Scientist: The target is a bacterial histidine triad nucleotide-binding protein: MCDCIFCKIVKGDIPSPRLYEDENFIVIRDINPLCKVHDLIITKKHIKSVNEIEKEDEKVFASLFTVAKKIAALENMSESGYRVVVNSGKDSGQAVPHFHAHVLGGEDLKGKLQGM

The starting antibody Fv, numbered sequentially along each chain, is: VH: QVQLVQSGGEVKKPGASVKVSCKASGYTFTKYYDSWVRQAPGQGLEWMGWIDPELGNTNYEQKFQGRVTMTTDTSTGTAYMELRSLTSDDTAVYYCARAEFPSGSSSSGYGMGVWGQGTTVTVSS VL: DIQLTQSPDSLAVSLGERATINCKSSQSLYFSYYNKNFLAWYQQKPGQPPKLLIYWASTRASGVPDRFSGSGSGTDFTLTISSLQAEDVAVYYCQQFASSPLTFGGGTKVDIK

Predicted structure:
Amino acid sequence: MCDCIFCKIVKGDIPSPRLYEDENFIVIRDINPLCKVHDLIITKKHIKSVNEIEKEDEKVFASLFTVAKKIAALENMSESGYRVVVNSGKDSGQAVPHFHAHVLGGEDLKGKLQGM
Amino acid sequence: QVQLVQSGGEVKKPGASVKVSCKASGYTFTKYYDSWVRQAPGQGLEWMGWIDPELGNTNYEQKFQGRVTMTTDTSTGTAYMELRSLTSDDTAVYYCARAEFPSGSSSSGYGMGVWGQGTTVTVSS
Amino acid sequence: DIQLTQSPDSLAVSLGERATINCKSSQSLYFSYYNKNFLAWYQQKPGQPPKLLIYWASTRASGVPDRFSGSGSGTDFTLTISSLQAEDVAVYYCQQFASSPLTFGGGTKVDIK
């Protein structure tokens, strides 16, 4: 079946504390953070990238930014601000072929996060 | 100071249940899994399962599925492990441990960096 | 399930000499996304809980003396005690955290010769 690391994390095969979970997403912290707060919103369904989103998948993504908002609140970044980044494909730096969005903040990000 | 303090040892008869408590202090309880590991006399370490105290998700080793229940009380920072239908094969020292895994913060290391003192459970007829 | 096989089962080493413990995994413990091997080493003295020594195969936990080192990648791993001290008499366990269920090696008892 799917053997990518995010599928293993979603299934619970690799233990990873979840900041949030619903029917469509889990949220975990990145072990190699690029800034003070670096969280990953990961689809439970194995959707390889933005380019692999199909019509029937649209309901999965309907709440993506609502989840990001909840995560920003949990991380105390609602007032200070944060970035939500989705990389698609090799040239963007997408390292795992399983949809994930980065939530970044907790410090001033202007002029930072090169090569994200 | 980060520590885990477990409930005292217990003697049980076959068929009974035991519930071991694990009181956490010195850290944010909900940021780490609580893992349970047991060790029979003279034997190695055996992982039983873990619980995510934030969301309540559990993962049990297959041999304990159906007999074990792991819970937490986040208001007191306490984890619990209940093992039912005890047999003499369940005689062991039971440990709770704070699990730091790849996506969590690491202040003491990754893996099981903080352990309780152990709770001896003896099952005898 | 990932099985961990430790060797030897027991080891007697003269004070100040090198002790070497091996751990072999039935599956690779390496994940390229993290660039880490998901293996830990624990020390357990009689009557005490295990103590984390090494994580990510080669990183010493805080407060662990530098005579303890871990090496290896993928499926083959080694714990080395470069100069055995009296307080190092214990049972040593490897443990994988790459996949549920978490599993331990069978342990290696280290004694002074």
């Amino acid at each position: 079946m799917c053997d990518c690391i995010f599928c293993k994390i979603v299934k619970g095969d690799i233990p990873s504390p979840r900041l949030y979970e619903d029917e469509n997403f889990i949220v975990i912290r990145d072990i190699n953070p690029l800034c003070k707060v670096h969280d990953l919103i990961i689809t439970k369904k194995h959707i390889k990238s933005v380019n692999e989103i199909e019509k029937e998948d649209e309901k999965v993504f309907a709440s993506l930014f609502t989840v990001a908002k909840k995560i920003a609140a949990l991380e105390n970044m609602s007032e200070s601000g944060y970035r939500v980044v989705v990389n698609s494909g090799k040239d963007s730096g997408q390292a795992v072929p399983h949809f994930h969005a980065h939530v970044l903040g907790g410090e001033d990000l202007k002029g930072k996060l090169q090569g994200m | 100071q980060v520590q885990l303090v477990q409930s005292g040892g217990e003697v049980k008869k076959p068929g009974a249940s035991v519930k071991v408590s694990c009181k956490a202090s010195g850290y944010t309880f909900t940021k780490y899994y609580d893992s349970w590991v047991r060790q029979a006399p003279g034997q190695g370490l055996e992982w039983m399962g873990w619980i995510d105290p934030e969301l309540g998700n559990t993962n049990y080793e297959q041999k304990f599925q159906g007999r074990v229940t792991m819970t937490t009380d986040t208001s007191t920072g306490t984890a619990y492990m209940e093992l039912r239908s005890l047999t003499s094969d369940d005689t062991a020292v039971y440990y709770c441990a704070r699990a730091e895994f790849p996506s969590g913060s690491s202040s003491s290391g990754y893996g099981m960096g903080v352990w309780g003192q152990g709770t001896t459970v003896t099952v005898s007829s | 399930d990932i099985q961990l096989t430790q060797s030897p089962d027991s080891l007697a080493v003269s004070l100040g000499e090198r002790a070497t413990i091996n751990c072999k995994s039935s599956q690779s413990l390496y994940f390229s996304y993290y660039n880490k091997n998901f293996l830990a080493w624990y020390q357990q003295k009689p009557g005490q809980p295990p103590k984390l020594l090494i994580y990510w195969a080669s990183t010493r936990a805080s407060g662990v003396p530098d005579r303890f080192s871990g090496s290896g990648s993928g499926t083959d791993f080694t714990l080395t005690i470069s100069s055995l001290q009296a307080e190092d008499v214990a049972v040593y366990y490897c443990q994988q955290f790459a996949s549920s269920p978490l599993t331990f090696g069978g342990g290696t008892k280290v004694d002074i010769k």

How does it sit?

Colleague: Light-chain CDR-L1 lays aromatic rings against a hydrophobic patch including target Ile5, Phe6, Ile14 and Ile31. The heavy chain covers the target loop around Pro15 and Pro17. These structures and all changes in binding are predictions, not measurements.

Scientist: Is the variant with light-chain Y33L and Y34F a stronger or weaker binder than the start?

Colleague: Weaker, by prediction. Light-chain Tyr33 touches target Phe6, Ala95 and Val96 and hydrogen-bonds to Asp30, while its neighbour Tyr34 meets target Ile5 and Ile31. The variant has no reliable pose, so any new contacts are unknown.

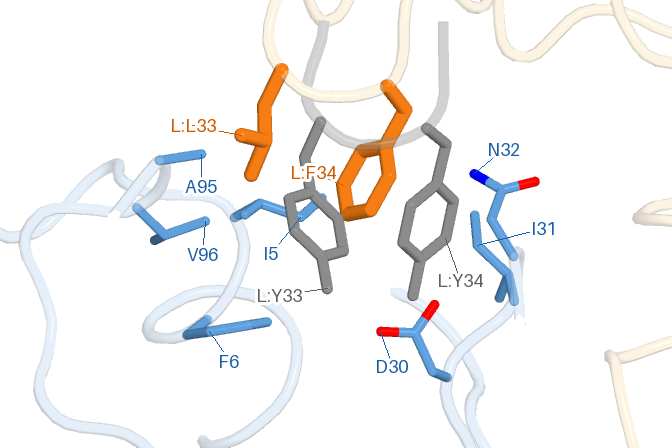
Light-chain Y33L and Y34F near target Ile5, Phe6 and Asp30, with old side chains gray, new ones orange and target residues blue. In every panel, a dashed line is a polar contact in that particular model; the text follows the consensus of the predictions, so the two can differ.

Scientist: Tell me if heavy-chain E54T with light-chain S99R compromises binding.

Colleague: Yes, predicted binding suffers. Heavy-chain Glu54 has no steady contact, and light-chain Ser99 only grazes target Asp13. Arginine might be repelled by target Lys8, but the variant's placement is uncertain.

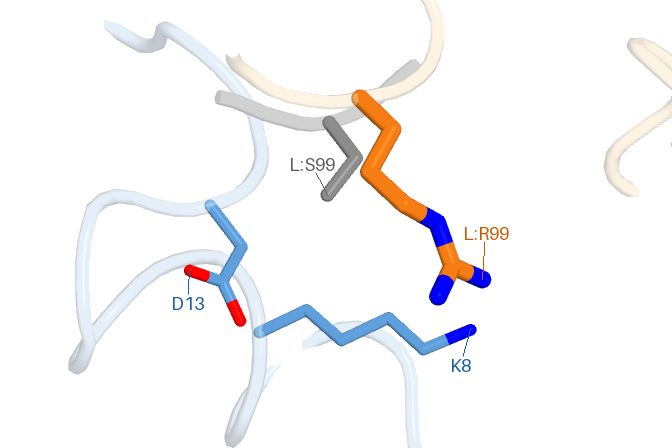
Light-chain S99R with target Lys8 and Asp13.

Scientist: Do light-chain Y34L and L102F make a better binder?

Colleague: No, a worse one is predicted, without a dependable pose. Leucine may cover target Ile5 and Ile31 less well than tyrosine. Light-chain Leu102 has no steady contact to lose, though a ring there could also matter.

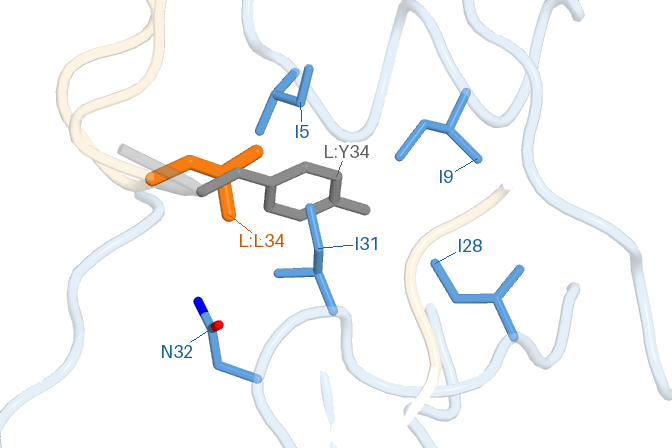
Light-chain Y34L with target Ile5, Ile9 and Ile31.

Scientist: Is light-chain F97W stronger or weaker?

Colleague: Stronger in the prediction, so it becomes the current lead. In CDR-L3, phenylalanine only brushes target Ile14 and Pro15, whereas tryptophan rests against Pro15. Proline stacks well on aromatic faces, and the larger ring probably closes a gap.

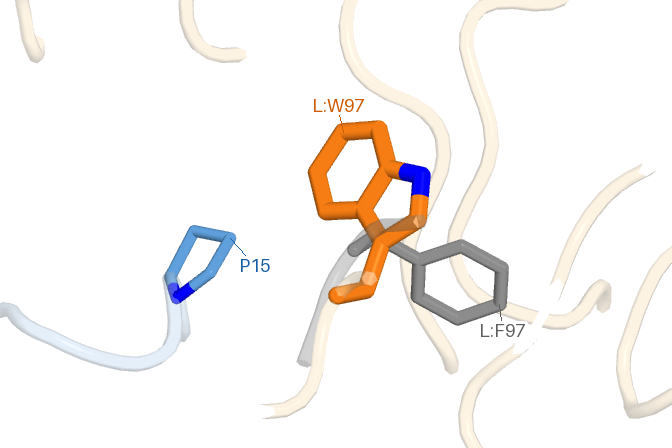
Light-chain F97W with target Pro15.

Scientist: Tell me if light-chain F31Y compromises binding.

Colleague: No, computed binding is about the same, and the current lead stays. Both rings lie against target Ile5, Lys8 and Ile14. Tyrosine adds a hydrogen bond to Lys8, which may merely replace bonds to water.

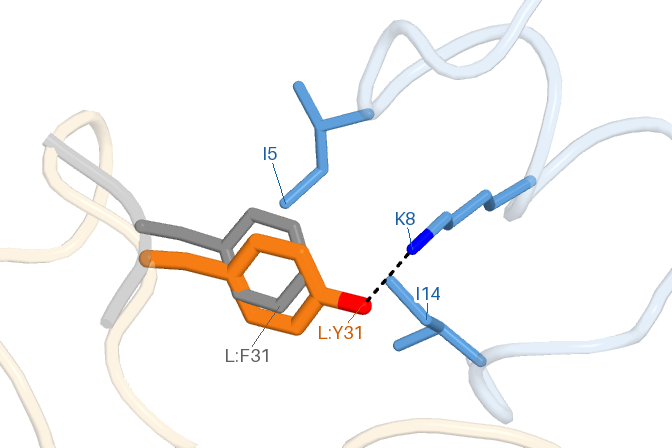
Light-chain F31Y with target Ile5, Lys8 and Ile14.

Scientist: Does heavy-chain Y110F with light-chain S99R improve it?

Colleague: No, it is predicted to be far worse. In the current lead, heavy-chain Tyr110 contacts target Ile14 and Pro15 and hydrogen-bonds to the Pro15 backbone, while light-chain Ser99 bonds to target Lys8. Both mutations remove a hydroxyl, a plausible cost, though no clear pose emerges.

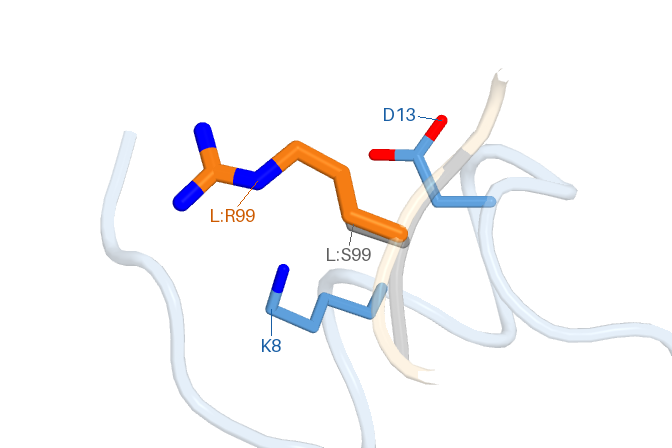
Light-chain S99R, laid onto the earlier design's pose, with target Lys8 and Asp13.

Scientist: Is light-chain F38E stronger or weaker than the current lead?

Colleague: Far weaker, as modelled, with its placement unresolved. Light-chain Phe38 sits against target Ile14. Glutamate would trade that greasy contact for a charge that is probably costly to bury.

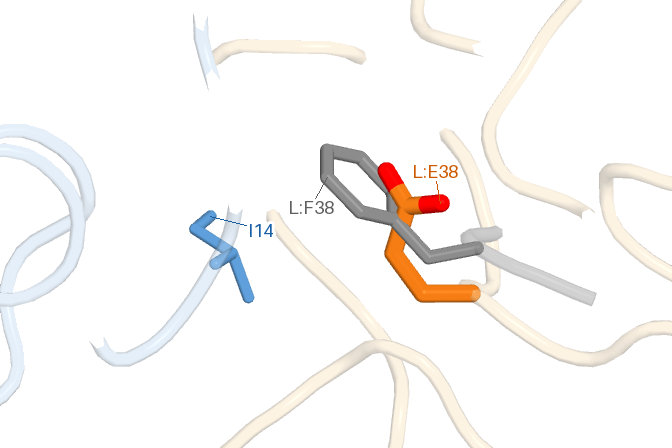
Light-chain F38E with target Ile14.

Scientist: Tell me if light-chain Y33N and Y34T compromise binding.

Colleague: Yes, severely, in the prediction. Small polar side chains presumably cannot cover target Phe6, Val96, Ile5 and Ile31 as the rings do, but there is no trustworthy pose to confirm it.

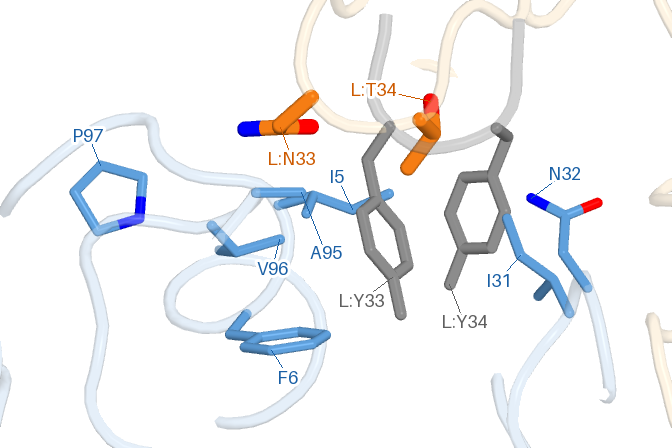
Light-chain Y33N and Y34T with target Ile5, Phe6, Ile31 and Val96.

Scientist: Does heavy-chain P102W with light-chain Y33L make a better binder?

Colleague: No, a far worse one is expected. Heavy-chain Pro102 touches target Ile31 and may brace CDR-H3, while the light chain loses its ring beside target Phe6. With the pose uncertain, either could be responsible.

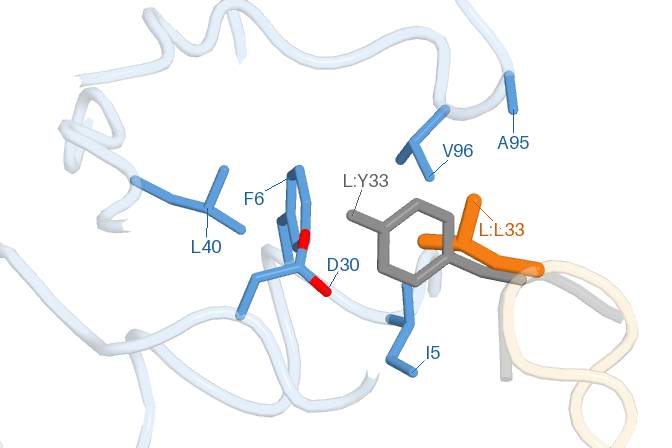
Light-chain Y33L with target Phe6, Asp30 and Val96.

Scientist: Are heavy-chain F101I and Y110L with light-chain Y34V stronger or weaker?

Colleague: Predicted weaker. The rings being replaced meet target Pro17, the Ile14 and Pro15 stretch, and Ile5 and Ile31, respectively. Smaller side chains may leave gaps, but the variant cannot be placed reliably.

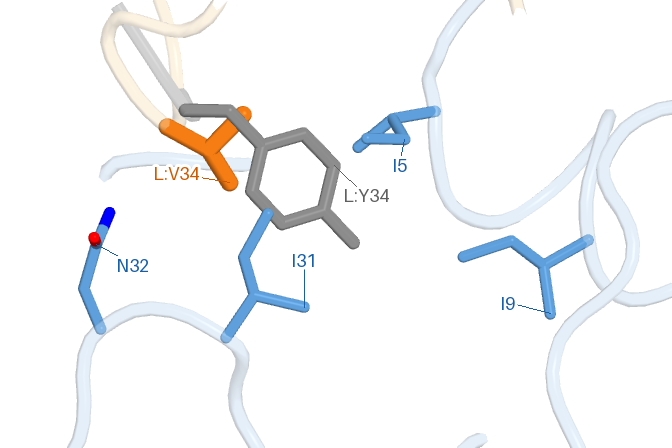
Light-chain Y34V with target Ile5, Ile9 and Ile31.

Scientist: Tell me if heavy-chain W50Y with light-chain S99D and S100G compromises binding.

Colleague: It doesn't; predicted binding strengthens, and all three carry forward. Heavy-chain Tyr50 keeps the contact with target Pro15 and adds a hydrogen bond to the Gly12 backbone. Light-chain Asp99 turns a hydrogen bond with target Lys8 into a salt bridge, despite the like charge of Asp13 nearby. Light-chain Gly100 gives up packing against target Asp13 but keeps their backbone bond. The new polar pairings may help, though no mutation is isolated.

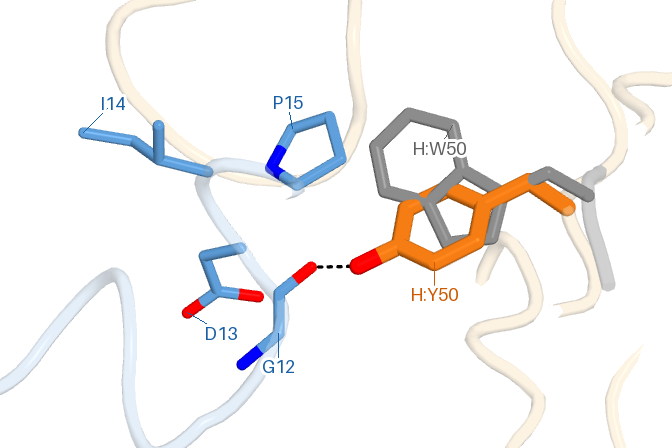
Heavy-chain W50Y with target Gly12, Asp13, Ile14 and Pro15.

Scientist: Does heavy-chain L55S with light-chain Y34W make a better binder?

Colleague: Yes, by prediction, and this is now the current lead. Light-chain Trp34 still meets target Ile5 and Ile31, but also reaches Ile9 and Ile28, hydrogen-bonds to Asp30 and makes a backbone bond to Asn32. Heavy-chain Ser55 loses leucine's contact with target Arg18, and heavy-chain Asn57 lets go of target Glu21. The fuller coverage plausibly outweighs those losses.

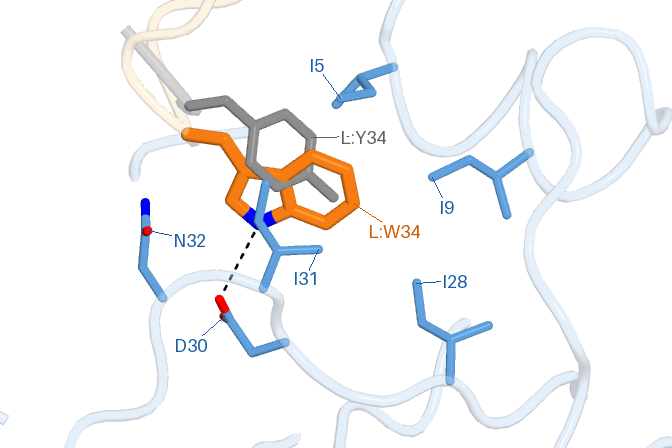
Light-chain Y34W with target Ile5, Ile9, Ile28, Asp30, Ile31 and Asn32.

Scientist: Are heavy-chain Y50D and N59Y with light-chain D99N stronger or weaker?

Colleague: Weaker, as computed. Heavy-chain Asp50 loses the bond to target Gly12 and hardly reaches Pro15. Heavy-chain Tyr59 leans on target Gly12 but forfeits hydrogen bonds to it and Asp13. Light-chain Asn99 reduces the salt bridge with target Lys8 to a hydrogen bond. Each loss could contribute.

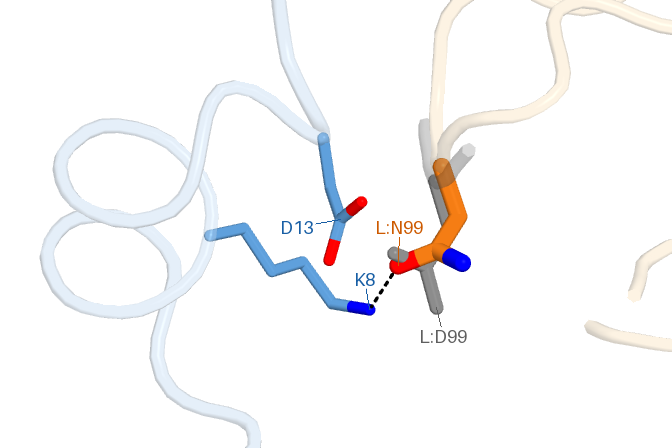
Light-chain D99N with target Lys8 and Asp13.

Scientist: Tell me if light-chain Y33H, D99S and G100N compromise binding.

Colleague: Yes, predicted binding falls sharply. Light-chain Tyr33 here spans target Phe6, Asp30, Leu40, Ala95 and Val96, whereas the smaller, more polar histidine keeps only Val96. Light-chain Ser99 loses the salt bridge, and several heavy-chain contacts slip. A new bond from light-chain Asn100 to the target's Gly12 backbone apparently cannot compensate.

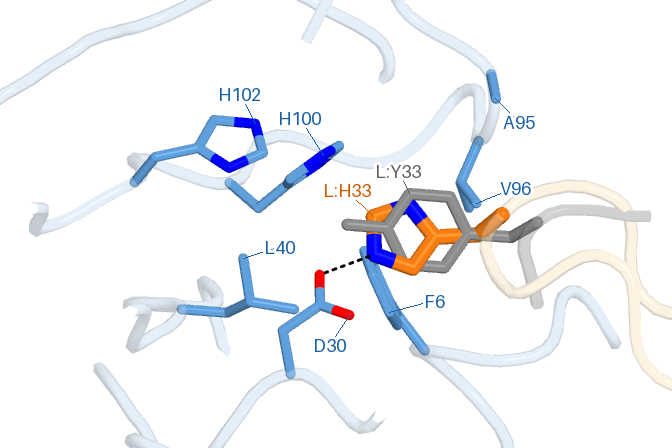
Light-chain Y33H with target Phe6, Asp30, Leu40, Ala95 and Val96.

Scientist: Do heavy-chain Y50W and P102T with light-chain W97F improve the binder?

Colleague: No, it is modelled as far worse. Heavy-chain Trp50 lies along target Asp13 to Pro15 but lacks the Gly12 bond. Heavy-chain Thr102 leaves target Ile31, and light-chain Phe97 leaves target Pro15, consistent with the earlier preference for tryptophan. Heavy-chain Phe101 and Tyr110 also lose contacts, suggesting that CDR-H3 shifts.

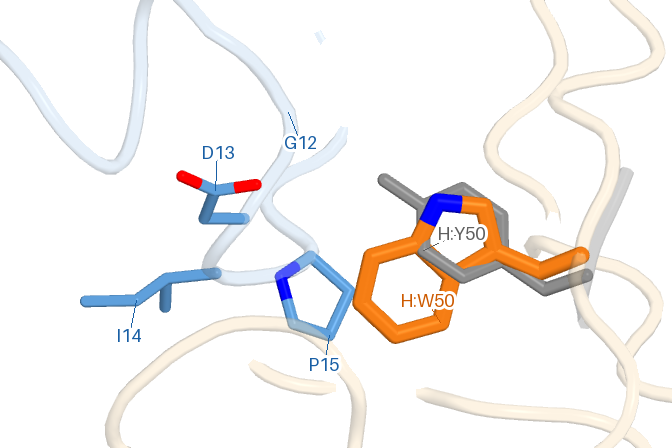
Heavy-chain Y50W with target Gly12, Asp13, Ile14 and Pro15.

Scientist: Is heavy-chain E54K with light-chain W34Y stronger or weaker?

Colleague: Far weaker in the prediction. Heavy-chain Lys54 gains bonds to the backbone of target Arg18 and Leu19, where glutamate has no steady partner. However, light-chain Tyr34 gives up target Ile9, Ile28 and Asp30, and heavy-chain Tyr110 loses its packing. That again points toward tryptophan, though lysine may share the blame.

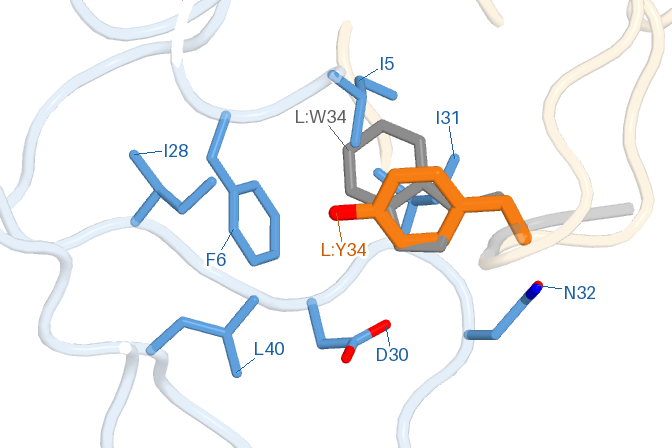
Light-chain W34Y with target Ile5, Ile28, Asp30 and Ile31.

Scientist: Tell me if heavy-chain F101L with light-chain Y33F compromises binding.

Colleague: It doesn't; binding is predicted to strengthen, and both are kept. Heavy-chain Leu101 holds target Pro15 and Pro17 as phenylalanine does, and heavy-chain Ser103 now reaches Pro17. Light-chain Phe33 stays against target Phe6, Leu40 and Val96 but drops Ala95 and the Asp30 bond, so that hydroxyl seems dispensable here. The contacts don't clearly explain the gain.

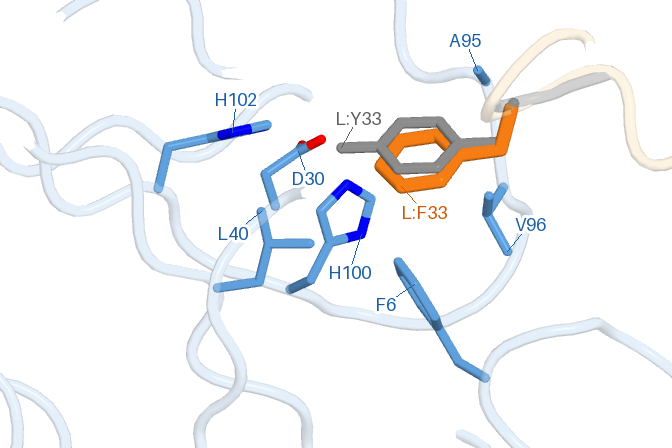
Light-chain Y33F with target Phe6, Asp30, Leu40 and Val96.

Scientist: Which design is best overall?

Colleague: The one from that trial, predicted to bind far better than the start, with a confidently modelled interface. It carries heavy-chain W50Y, L55S and F101L, and light-chain Y33F, Y34W, F97W, S99D and S100G.

Its sequence is: VH: QVQLVQSGGEVKKPGASVKVSCKASGYTFTKYYDSWVRQAPGQGLEWMGYIDPESGNTNYEQKFQGRVTMTTDTSTGTAYMELRSLTSDDTAVYYCARAELPSGSSSSGYGMGVWGQGTTVTVSS VL: DIQLTQSPDSLAVSLGERATINCKSSQSLYFSFWNKNFLAWYQQKPGQPPKLLIYWASTRASGVPDRFSGSGSGTDFTLTISSLQAEDVAVYYCQQWADGPLTFGGGTKVDIK

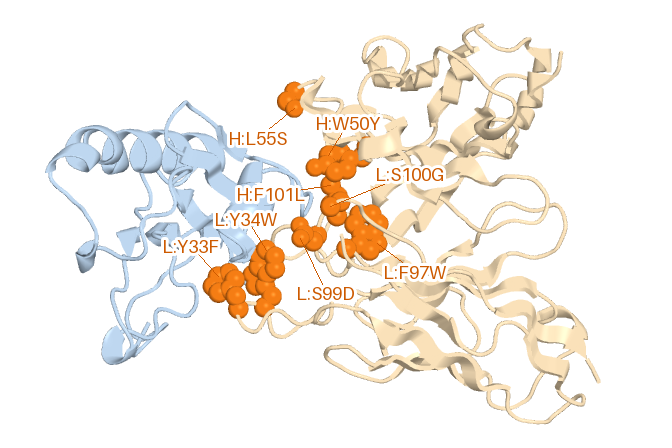
The final complex, with the target pale blue, the binder pale orange and side chains that differ from the start as orange spheres.

Scientist: So what does this target want from a binder?

Colleague: The predictions favor aromatic cover for its hydrophobic patch. On the light chain, that means tryptophan at 34 for the target's isoleucine cluster, phenylalanine at 33 for Phe6, Leu40 and Val96, and rings at 31 and 38 for Ile14.

Around target Pro15, they favor light-chain Trp97 and heavy-chain Tyr50 and Tyr110, with the tyrosines also bonding to the target's backbone. The best design keeps heavy-chain Asn59 by target Gly12, Leu101 by Pro17 and Pro102 by Ile31, while light-chain Asp99 pairs with target Lys8.

They disfavor glutamate at light-chain 38, arginine at light-chain 99, and small or aliphatic side chains at light-chain 33 and 34. Only F97W, F31Y and F38E appear alone, so the other preferences are inferred from combinations.